The target is a PIN domain-containing protein from Chloroflexota: MLRAFFDSSVLFSAAYSKTGHAHDLVRISAQGDLIIVVSNFVVGEARHNLSDLKVQKLTDLDQILSKASIEIVHVAKEEIIDAAHLIVLKDAPILAAAKAAKVDMLVSLDKKHILGRPELADYIGAAILSPKEAIEHIRGYDKL

The starting minibinder has 80 residues: MSKIEKKVLKKIKKYFKENGIDYSLDNILSLDFSDILSEEEREVLVELLYDNYFESEMEHEGEKTDAASKKIIKLLKKME

Structure prediction before any mutation:
Amino acid sequence: MLRAFFDSSVLFSAAYSKTGHAHDLVRISAQGDLIIVVSNFVVGEARHNLSDLKVQKLTDLDQILSKASIEIVHVAKEEIIDAAHLIVLKDAPILAAAKAAKVDMLVSLDKKHILGRPELADYIGAAILSPKEAIEHIRGYDKL
Amino acid sequence: MSKIEKKVLKKIKKYFKENGIDYSLDNILSLDFSDILSEEEREVLVELLYDNYFESEMEHEGEKTDAASKKIIKLLKKME
């Protein structure tokens, strides 16, 4: 079964809106066809950002975490320091966790710092995909 | 706070001041400092952020993160 690491913005987006490719990945995972991998940092940052909204979305996040096939990974400080050589500091914990978890893909919406950077894919040993690209990758994997 | 930690924050303050960048945790987290910090100084910055941002987010303690953000901003404003 494929394992996909979600960055905080993808988890936030999936909780914020039931329409869109991020939430579609949650549906695929709830069907047992994808493992969503997150770290405590990703969950914490998404919770923090959702709690700042005027509308309550924390219940939606809790539902995702209970209904999807979720794996939670821990990343050590030293792994974050190593990743920080390659990426801006806000994203170093994400890159470190994806590498440590040995995922098949890292899913991100960050066109500025994460998407389109083949050196980061080499570093983590996994594809780096948008939510739309991740869905297409999962569907292509099933055809094999 | 250690001498190298103060040196790192002073370099960041100087960079922000010279480029008209607002003193914020978001700017510290989102900007590339490779031109102004040595590799050792970047590692010190990561350790500061781990202690003051990454760990509290990992523990789901966002109010500690907000307090640490305010503290870092105050330190930057006071540095010469």
């Amino acid at each position: 079964m494929l394992r996909a690491f979600f960055d905080s913005s993808v988890l936030f987006s999936a909780a914020y809106s039931k329409t869109g490719h991020a939430h579609d990945l949650v549906r695929i995972s709830a069907q047992g066809d994808l493992i969503i991998v997150v770290s405590n940092f990703v969950v914490g940052e998404a919770r923090h950002n959702l709690s700042d909204l005027k509308v309550q979305k924390l219940t939606d996040l809790d539902q995702i975490l209970s209904k999807a096939s979720i794996e939670i990974v821990h990343v050590a400080k030293e792994e974050i320091i190593d990743a920080a050589h390659l990426i801006v500091l806000k994203d170093a914990p994400i890159l470190a966790a994806a590498k440590a978890a040995k995922v098949d893909m890292l899913v991100s919406l960050d066109k500025k710092h994460i998407l389109g950077r083949p050196e980061l894919a080499d570093y983590i040993g996994a594809a780096i995909l948008s939510p739309k690209e991740a869905i297409e990758h999962i569907r292509g994997y099933d055809k094999l | 706070m250690s001498k190298i930690e103060k040196k790192v924050l002073k370099k960041i303050k100087k960079y922000f001041k010279e480029n008209g960048i607002d003193y914020s945790l978001d700017n510290i987290l989102s900007l590339d400092f490779s031109d102004i910090l040595s590799e050792e100084e970047r590692e010190v910055l990561v350790e500061l952020l781990y202690d003051n941002y990454f760990e509290s987010e990992m523990e789901h303690e966002g109010e500690k993160t907000d307090a640490a953000s305010k503290k870092i901003i105050k330190l930057l404003k006071k540095m010469e």

The target's site is mostly helical. It includes Asn40, Phe41, Gly44, Glu45 and His48 in one stretch, and Lys77, Ile80, Ile81, Ala84, His85, Leu89, Lys90 and Pro93 in another. Mutated residues always belong to the binder, and their contact partners to the target. Every structure and effect on binding here comes from computation, not from experiment.

Problem: Glu43 rests on Ile81, while Glu57 touches Phe41 and hydrogen-bonds to His48. What do Glu43Gln and Glu57Lys do?

Solution: Computed binding goes down sharply. Gln43 stays on Ile81, and Lys57 trades His48 for a salt bridge with Glu45. Binder Tyr53 loses Phe41 and Glu45, so the bridge may not repay the lost contacts.

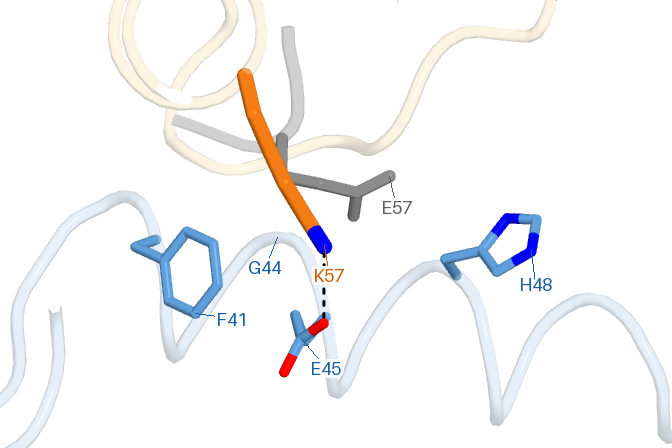
Glu57Lys beside target Phe41, Glu45 and His48, with the old side chain gray, the new one orange and target residues blue. The close-ups each come from a single predicted structure, whose polar contacts are dashed; only those that persist from model to model count as bonds in the text.

Problem: Ser30 grazes Lys90, and Met58 lies against Asn40 and Phe41. How do Ser30Glu and Met58Ile fare?

Solution: The modelled interaction gets much weaker. Glu30 meets Lys90, but Ile58 only brushes its partners, and binder Glu57 loses His48. Branched isoleucine probably lacks methionine's reach.

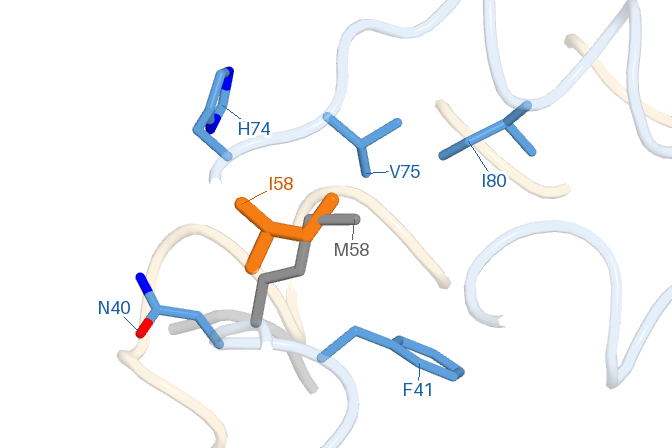
Met58Ile with target Asn40, Phe41 and Ile80.

Problem: Ser30 skims Lys90, Leu45 touches Leu89, and Glu57 contacts Phe41 and His48. What follows from Ser30Gln, Leu45Ile and Glu57Phe?

Solution: The modelled interface deteriorates badly. Gln30 reaches Lys90, Ile45 keeps Leu89, and Phe57 covers Phe41 and Gly44. Losing the hydrogen bonds from binder positions 53 and 57 may outweigh this packing.

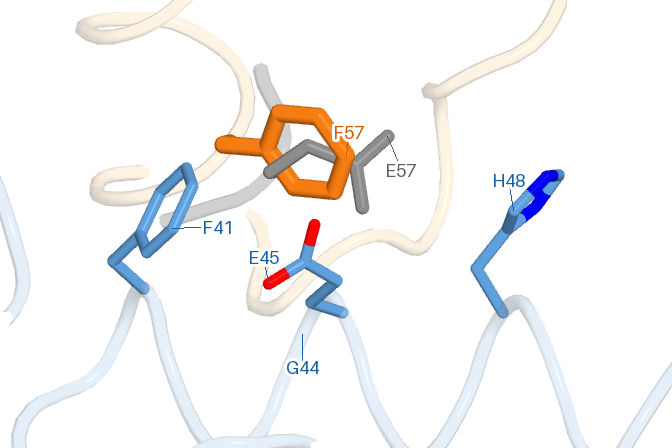
Glu57Phe among target Phe41, Gly44, Glu45 and His48.

Problem: In the binder's third helix, Arg42 hydrogen-bonds to the Ala84 backbone and Val46 touches Ile81. What about Arg42Ile with Val46Ala?

Solution: The modelled interface improves, making this the working design. Ile42 sits against Ala84, and Ala46 retains Ile81. Binder Glu43 gains His85, and binder Glu47 forms a salt bridge with Lys77. Smaller side chains may let the helix settle, though neither mutation is tested alone.

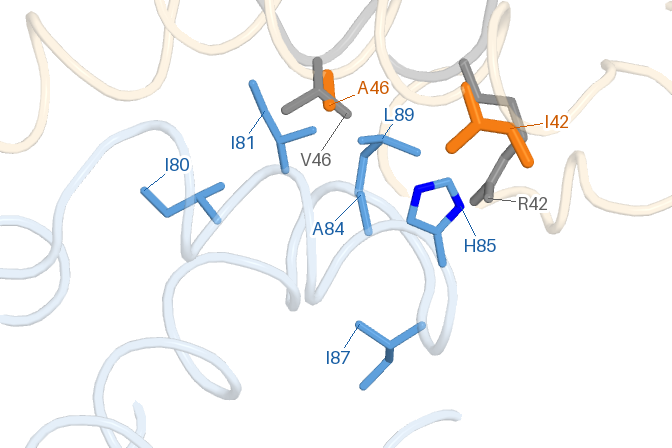
Val46Ala and Arg42Ile near target Ile81, Ala84 and His85.

Problem: Leu29 holds Leu89 and Lys90 through packing and backbone hydrogen bonds, while Gly62 hardly reaches His48. What happens with Leu29Tyr and Gly62Gln?

Solution: Computed binding falls steeply. The binder cannot be placed reliably, so its new contacts are unknown. Tyrosine may be too bulky for the backbone pairing.

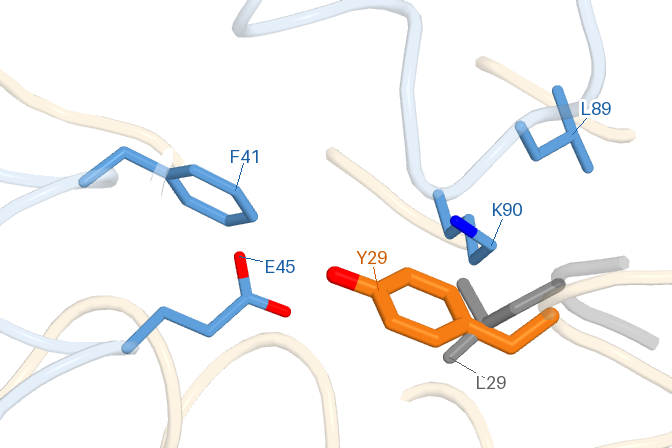
Leu29Tyr with target Leu89 and Lys90.

Problem: Glu43 now touches Ile81 and hydrogen-bonds to His85, and Gly62 grazes His48. How does a design with Glu43Phe and Gly62Gln compare?

Solution: The pair is predicted to diminish binding greatly. Phe43 keeps both neighbours without the hydrogen bond, and Gln62 meets His48. The binder shifts, and its Leu29 and Ile42 lose their packing, perhaps because Glu43 helped position it.

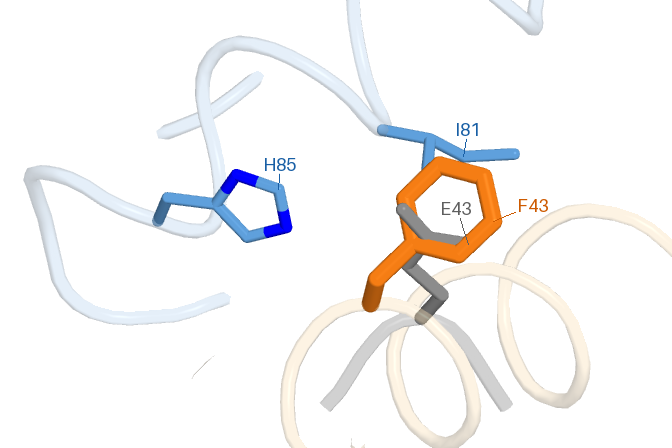
Glu43Phe beside target Ile81 and His85.

Problem: Glu43 contacts Ile81 and His85, and Phe54 nestles among Phe41, Ile80 and Pro93. What do Glu43Arg and Phe54Leu bring?

Solution: The modelled interaction becomes far weaker. Arg43 leaves His85 for a salt bridge with Asp82, while Leu54 touches Lys77 and Ile80. Losing either the His85 bond or the aromatic packing could be responsible.

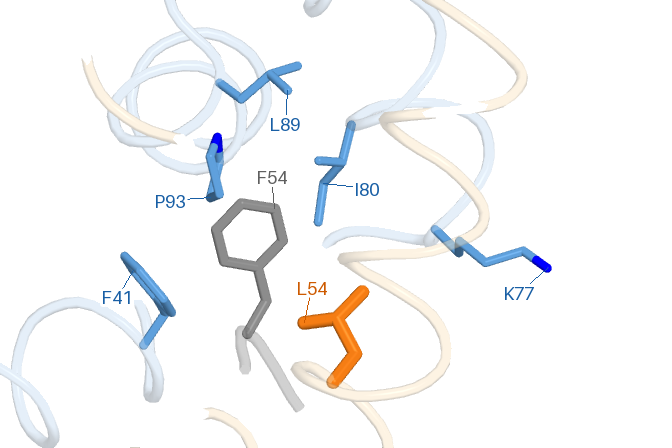
Phe54Leu among target Phe41, Lys77, Ile80 and Pro93.

Problem: Loop residue Leu31 brushes Val88, Glu47 pairs with Lys77, and Met58 touches Asn40 and Phe41. Where do Leu31His, Glu47Tyr and Met58His lead?

Solution: Computed binding drops heavily. His31 remains peripheral, Tyr47 moves to Ile81, and His58 finds no lasting partner. The binder shifts, plausibly through losing both the salt bridge and methionine's packing.

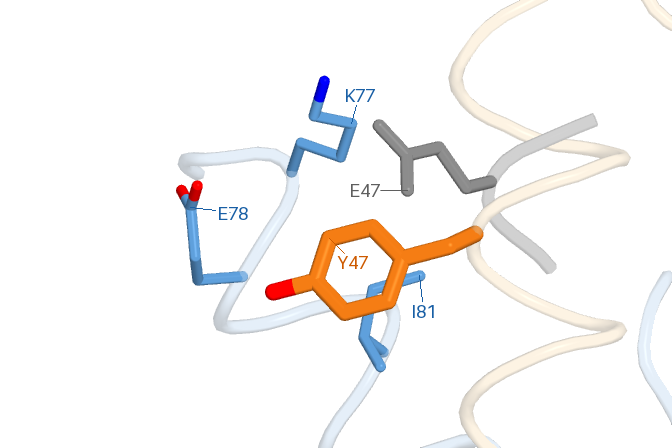
Glu47Tyr near target Lys77, Glu78 and Ile81.

Problem: In the fourth helix, Gly62 skims His48 and Asp66 hydrogen-bonds to it. What comes of Gly62Lys and Asp66Ser?

Solution: The modelled interface deteriorates. Lys62 lies against His48 and forms a salt bridge with Asp52, but Ser66 disengages and binder Glu57 loses its His48 packing. Those losses may exceed the gain.

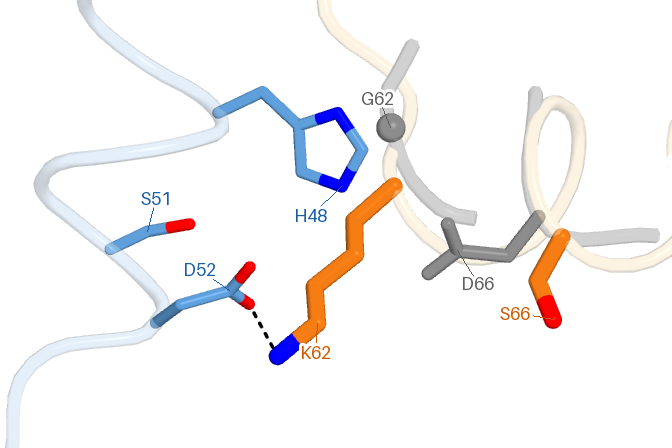
Gly62Lys and Asp66Ser with target His48 and Asp52.

Problem: Glu43 engages Ile81 and His85, and Met58 engages Asn40 and Phe41. How do Glu43Ile and Met58His perform?

Solution: They are predicted to diminish binding severely. Ile43 keeps only Ile81, His58 has no stable contact, and the binder shifts, breaking its Glu47 bridge to Lys77. Isoleucine cannot hydrogen-bond to His85, and polar histidine probably replaces methionine poorly.

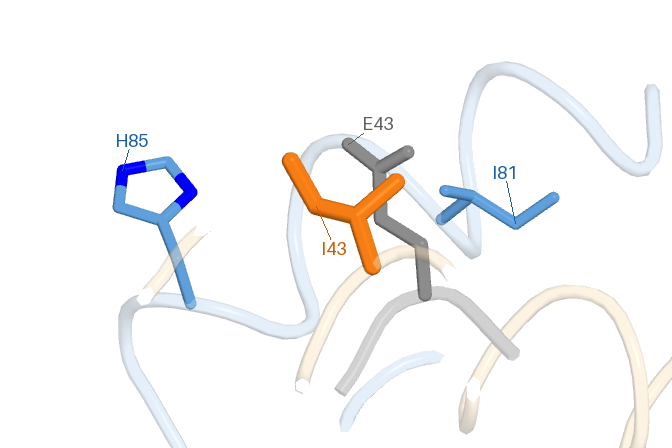
Glu43Ile beside target Ile81 and His85.

Problem: Leu29 holds Leu89 and Lys90, Glu43 contacts Ile81 and His85, and Tyr50 touches Lys77 and Ile80. What do Leu29Val, Glu43Asp and Tyr50Phe change?

Solution: The modelled interaction weakens greatly. Phe50 keeps its partners, and Val29 and Asp43 keep their hydrogen bonds but lose packing against Leu89 and His85, respectively. Side-chain length seems to matter even when chemistry is conserved.

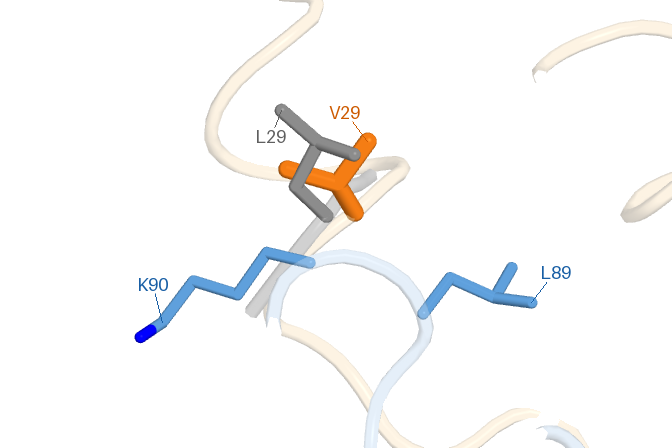
Leu29Val with target Leu89 and Lys90.

Problem: Glu57 contacts Phe41, His48 and the likewise negative Glu45, while Gly62 grazes His48. What results from Glu57Arg and Gly62Tyr?

Solution: Computed binding goes up, and both mutations enter the working design. Arg57 keeps Phe41 and forms a salt bridge with Glu45. Tyr62 leans on His48 and hydrogen-bonds to the Gly44 backbone. Relieving repulsion probably helps, but Lys57 made the same bridge in a much poorer design, so charge alone is no guarantee.

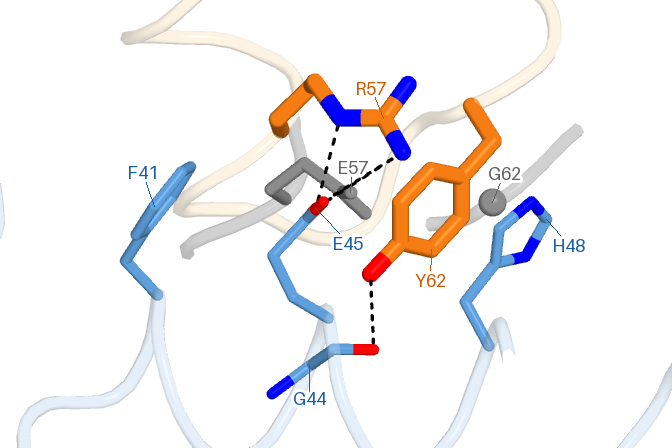
Glu57Arg and Gly62Tyr among target Phe41, Gly44, Glu45 and His48.

Problem: Glu39 touches His85, Leu49 touches Leu89, and Thr65 currently lacks a consistent partner. What about Glu39Ser, Leu49Val and Thr65Ser?

Solution: The modelled interaction gets stronger, and all three are carried forward. Ser39 hydrogen-bonds to His85, Val49 retains Leu89, and Ser65 stays unengaged. The small hydroxyl may suit His85, but its contribution is not isolated.

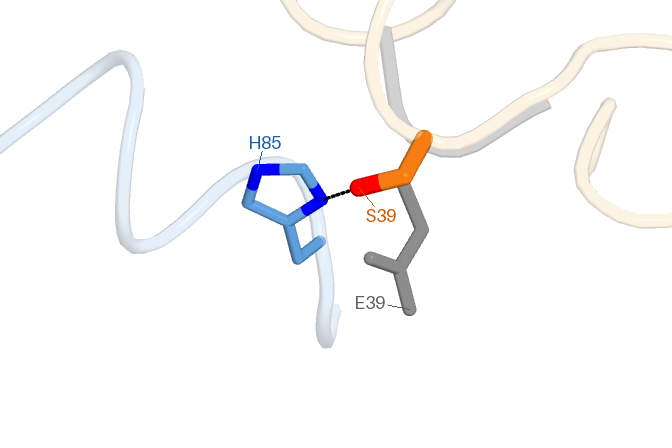
Glu39Ser beside target His85.

Problem: Asp51 forms a salt bridge with Lys77, and Tyr62 engages Gly44 and His48. How do Asp51His and Tyr62Phe compare?

Solution: Computed binding is about level, and the working design stays. His51 scarcely reaches Lys77, while Phe62 rests against Gly44 and His48 without the hydrogen bond. The ring may matter more than its hydroxyl, and this salt bridge appears dispensable.

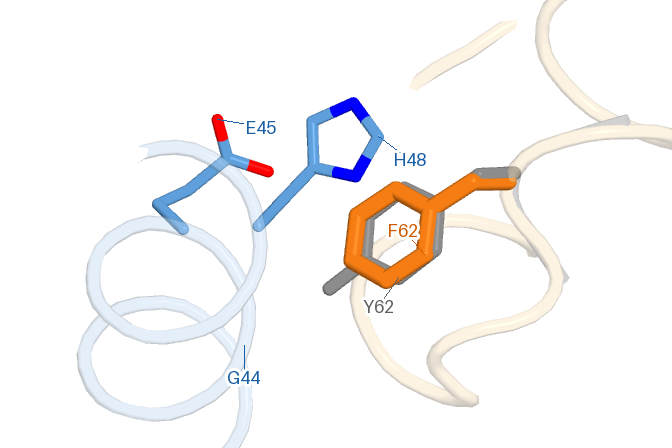
Tyr62Phe near target Gly44, Glu45 and His48.

Problem: Ile28 brushes Leu89, and Ala46 sits against Ile81. What follows from Ile28Asp and Ala46Ile?

Solution: The modelled interface deteriorates sharply. The binder docks differently, with Asp28 forming a salt bridge to Lys112 and Ile46 touching Ile80, Ile81 and Ala84. Either the added bulk or the new charge could displace it.

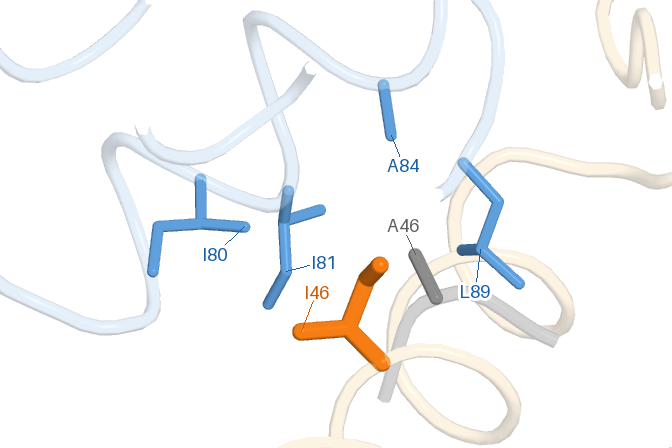
Ala46Ile among target Ile80, Ile81 and Ala84.

Problem: Leu29 holds Leu89 and Lys90, and Ser39 hydrogen-bonds to His85. What do Leu29Met and Ser39Pro do?

Solution: Predicted binding hardly changes, and neither mutation is kept. Met29 preserves the packing and backbone bonds, probably because it is flexible and similar in size. Pro39 nearly loses His85, suggesting that serine's hydrogen bond is not essential.

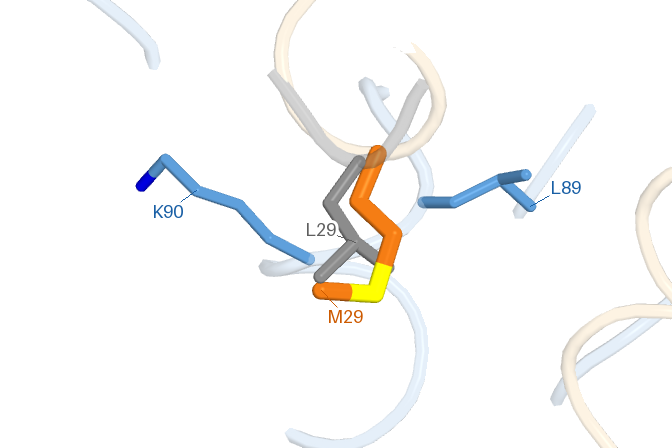
Leu29Met with target Leu89 and Lys90.

The best design combines Glu39Ser, Arg42Ile, Val46Ala, Leu49Val, Glu57Arg, Gly62Tyr and Thr65Ser. Its interface is confidently modelled, and its computed binding is far stronger than the start's.

Its sequence is: MSKIEKKVLKKIKKYFKENGIDYSLDNILSLDFSDILSSEEIEVLAELVYDNYFESRMEHEYEKSDAASKKIIKLLKKME

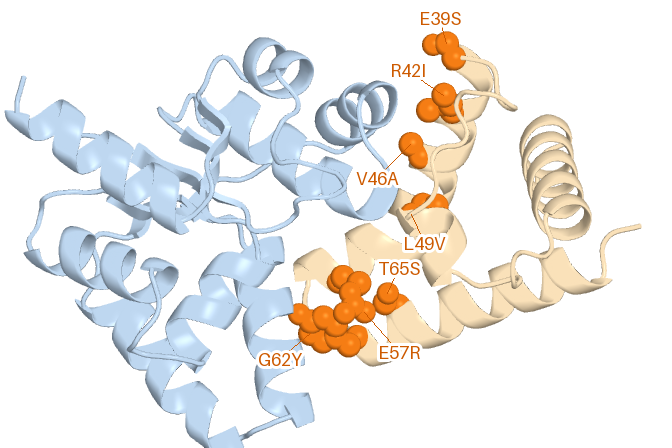
The final complex, with the target pale blue, the binder pale orange and side chains that differ from the start as orange spheres.

What does this target want from a binder? The predictions favor leucine or methionine at binder position 29, with backbone bonds to target Leu89 and Lys90. Along the third helix, they favor compact nonpolar residues at 42, 46 and 49, glutamates at 43 and 47 for His85 and Lys77, and Tyr50, Phe54 and Met58 across the hydrophobic surface of Phe41, Ile80 and Pro93. They also favor Arg57 facing Glu45, together with an aromatic ring at 62 against His48.

Because the mutations come in groups, the warnings are tentative. The predictions argue against replacing Glu43 or Met58, putting tyrosine or valine at 29, adding bulk at 46, or gaining a salt bridge at the expense of established contacts.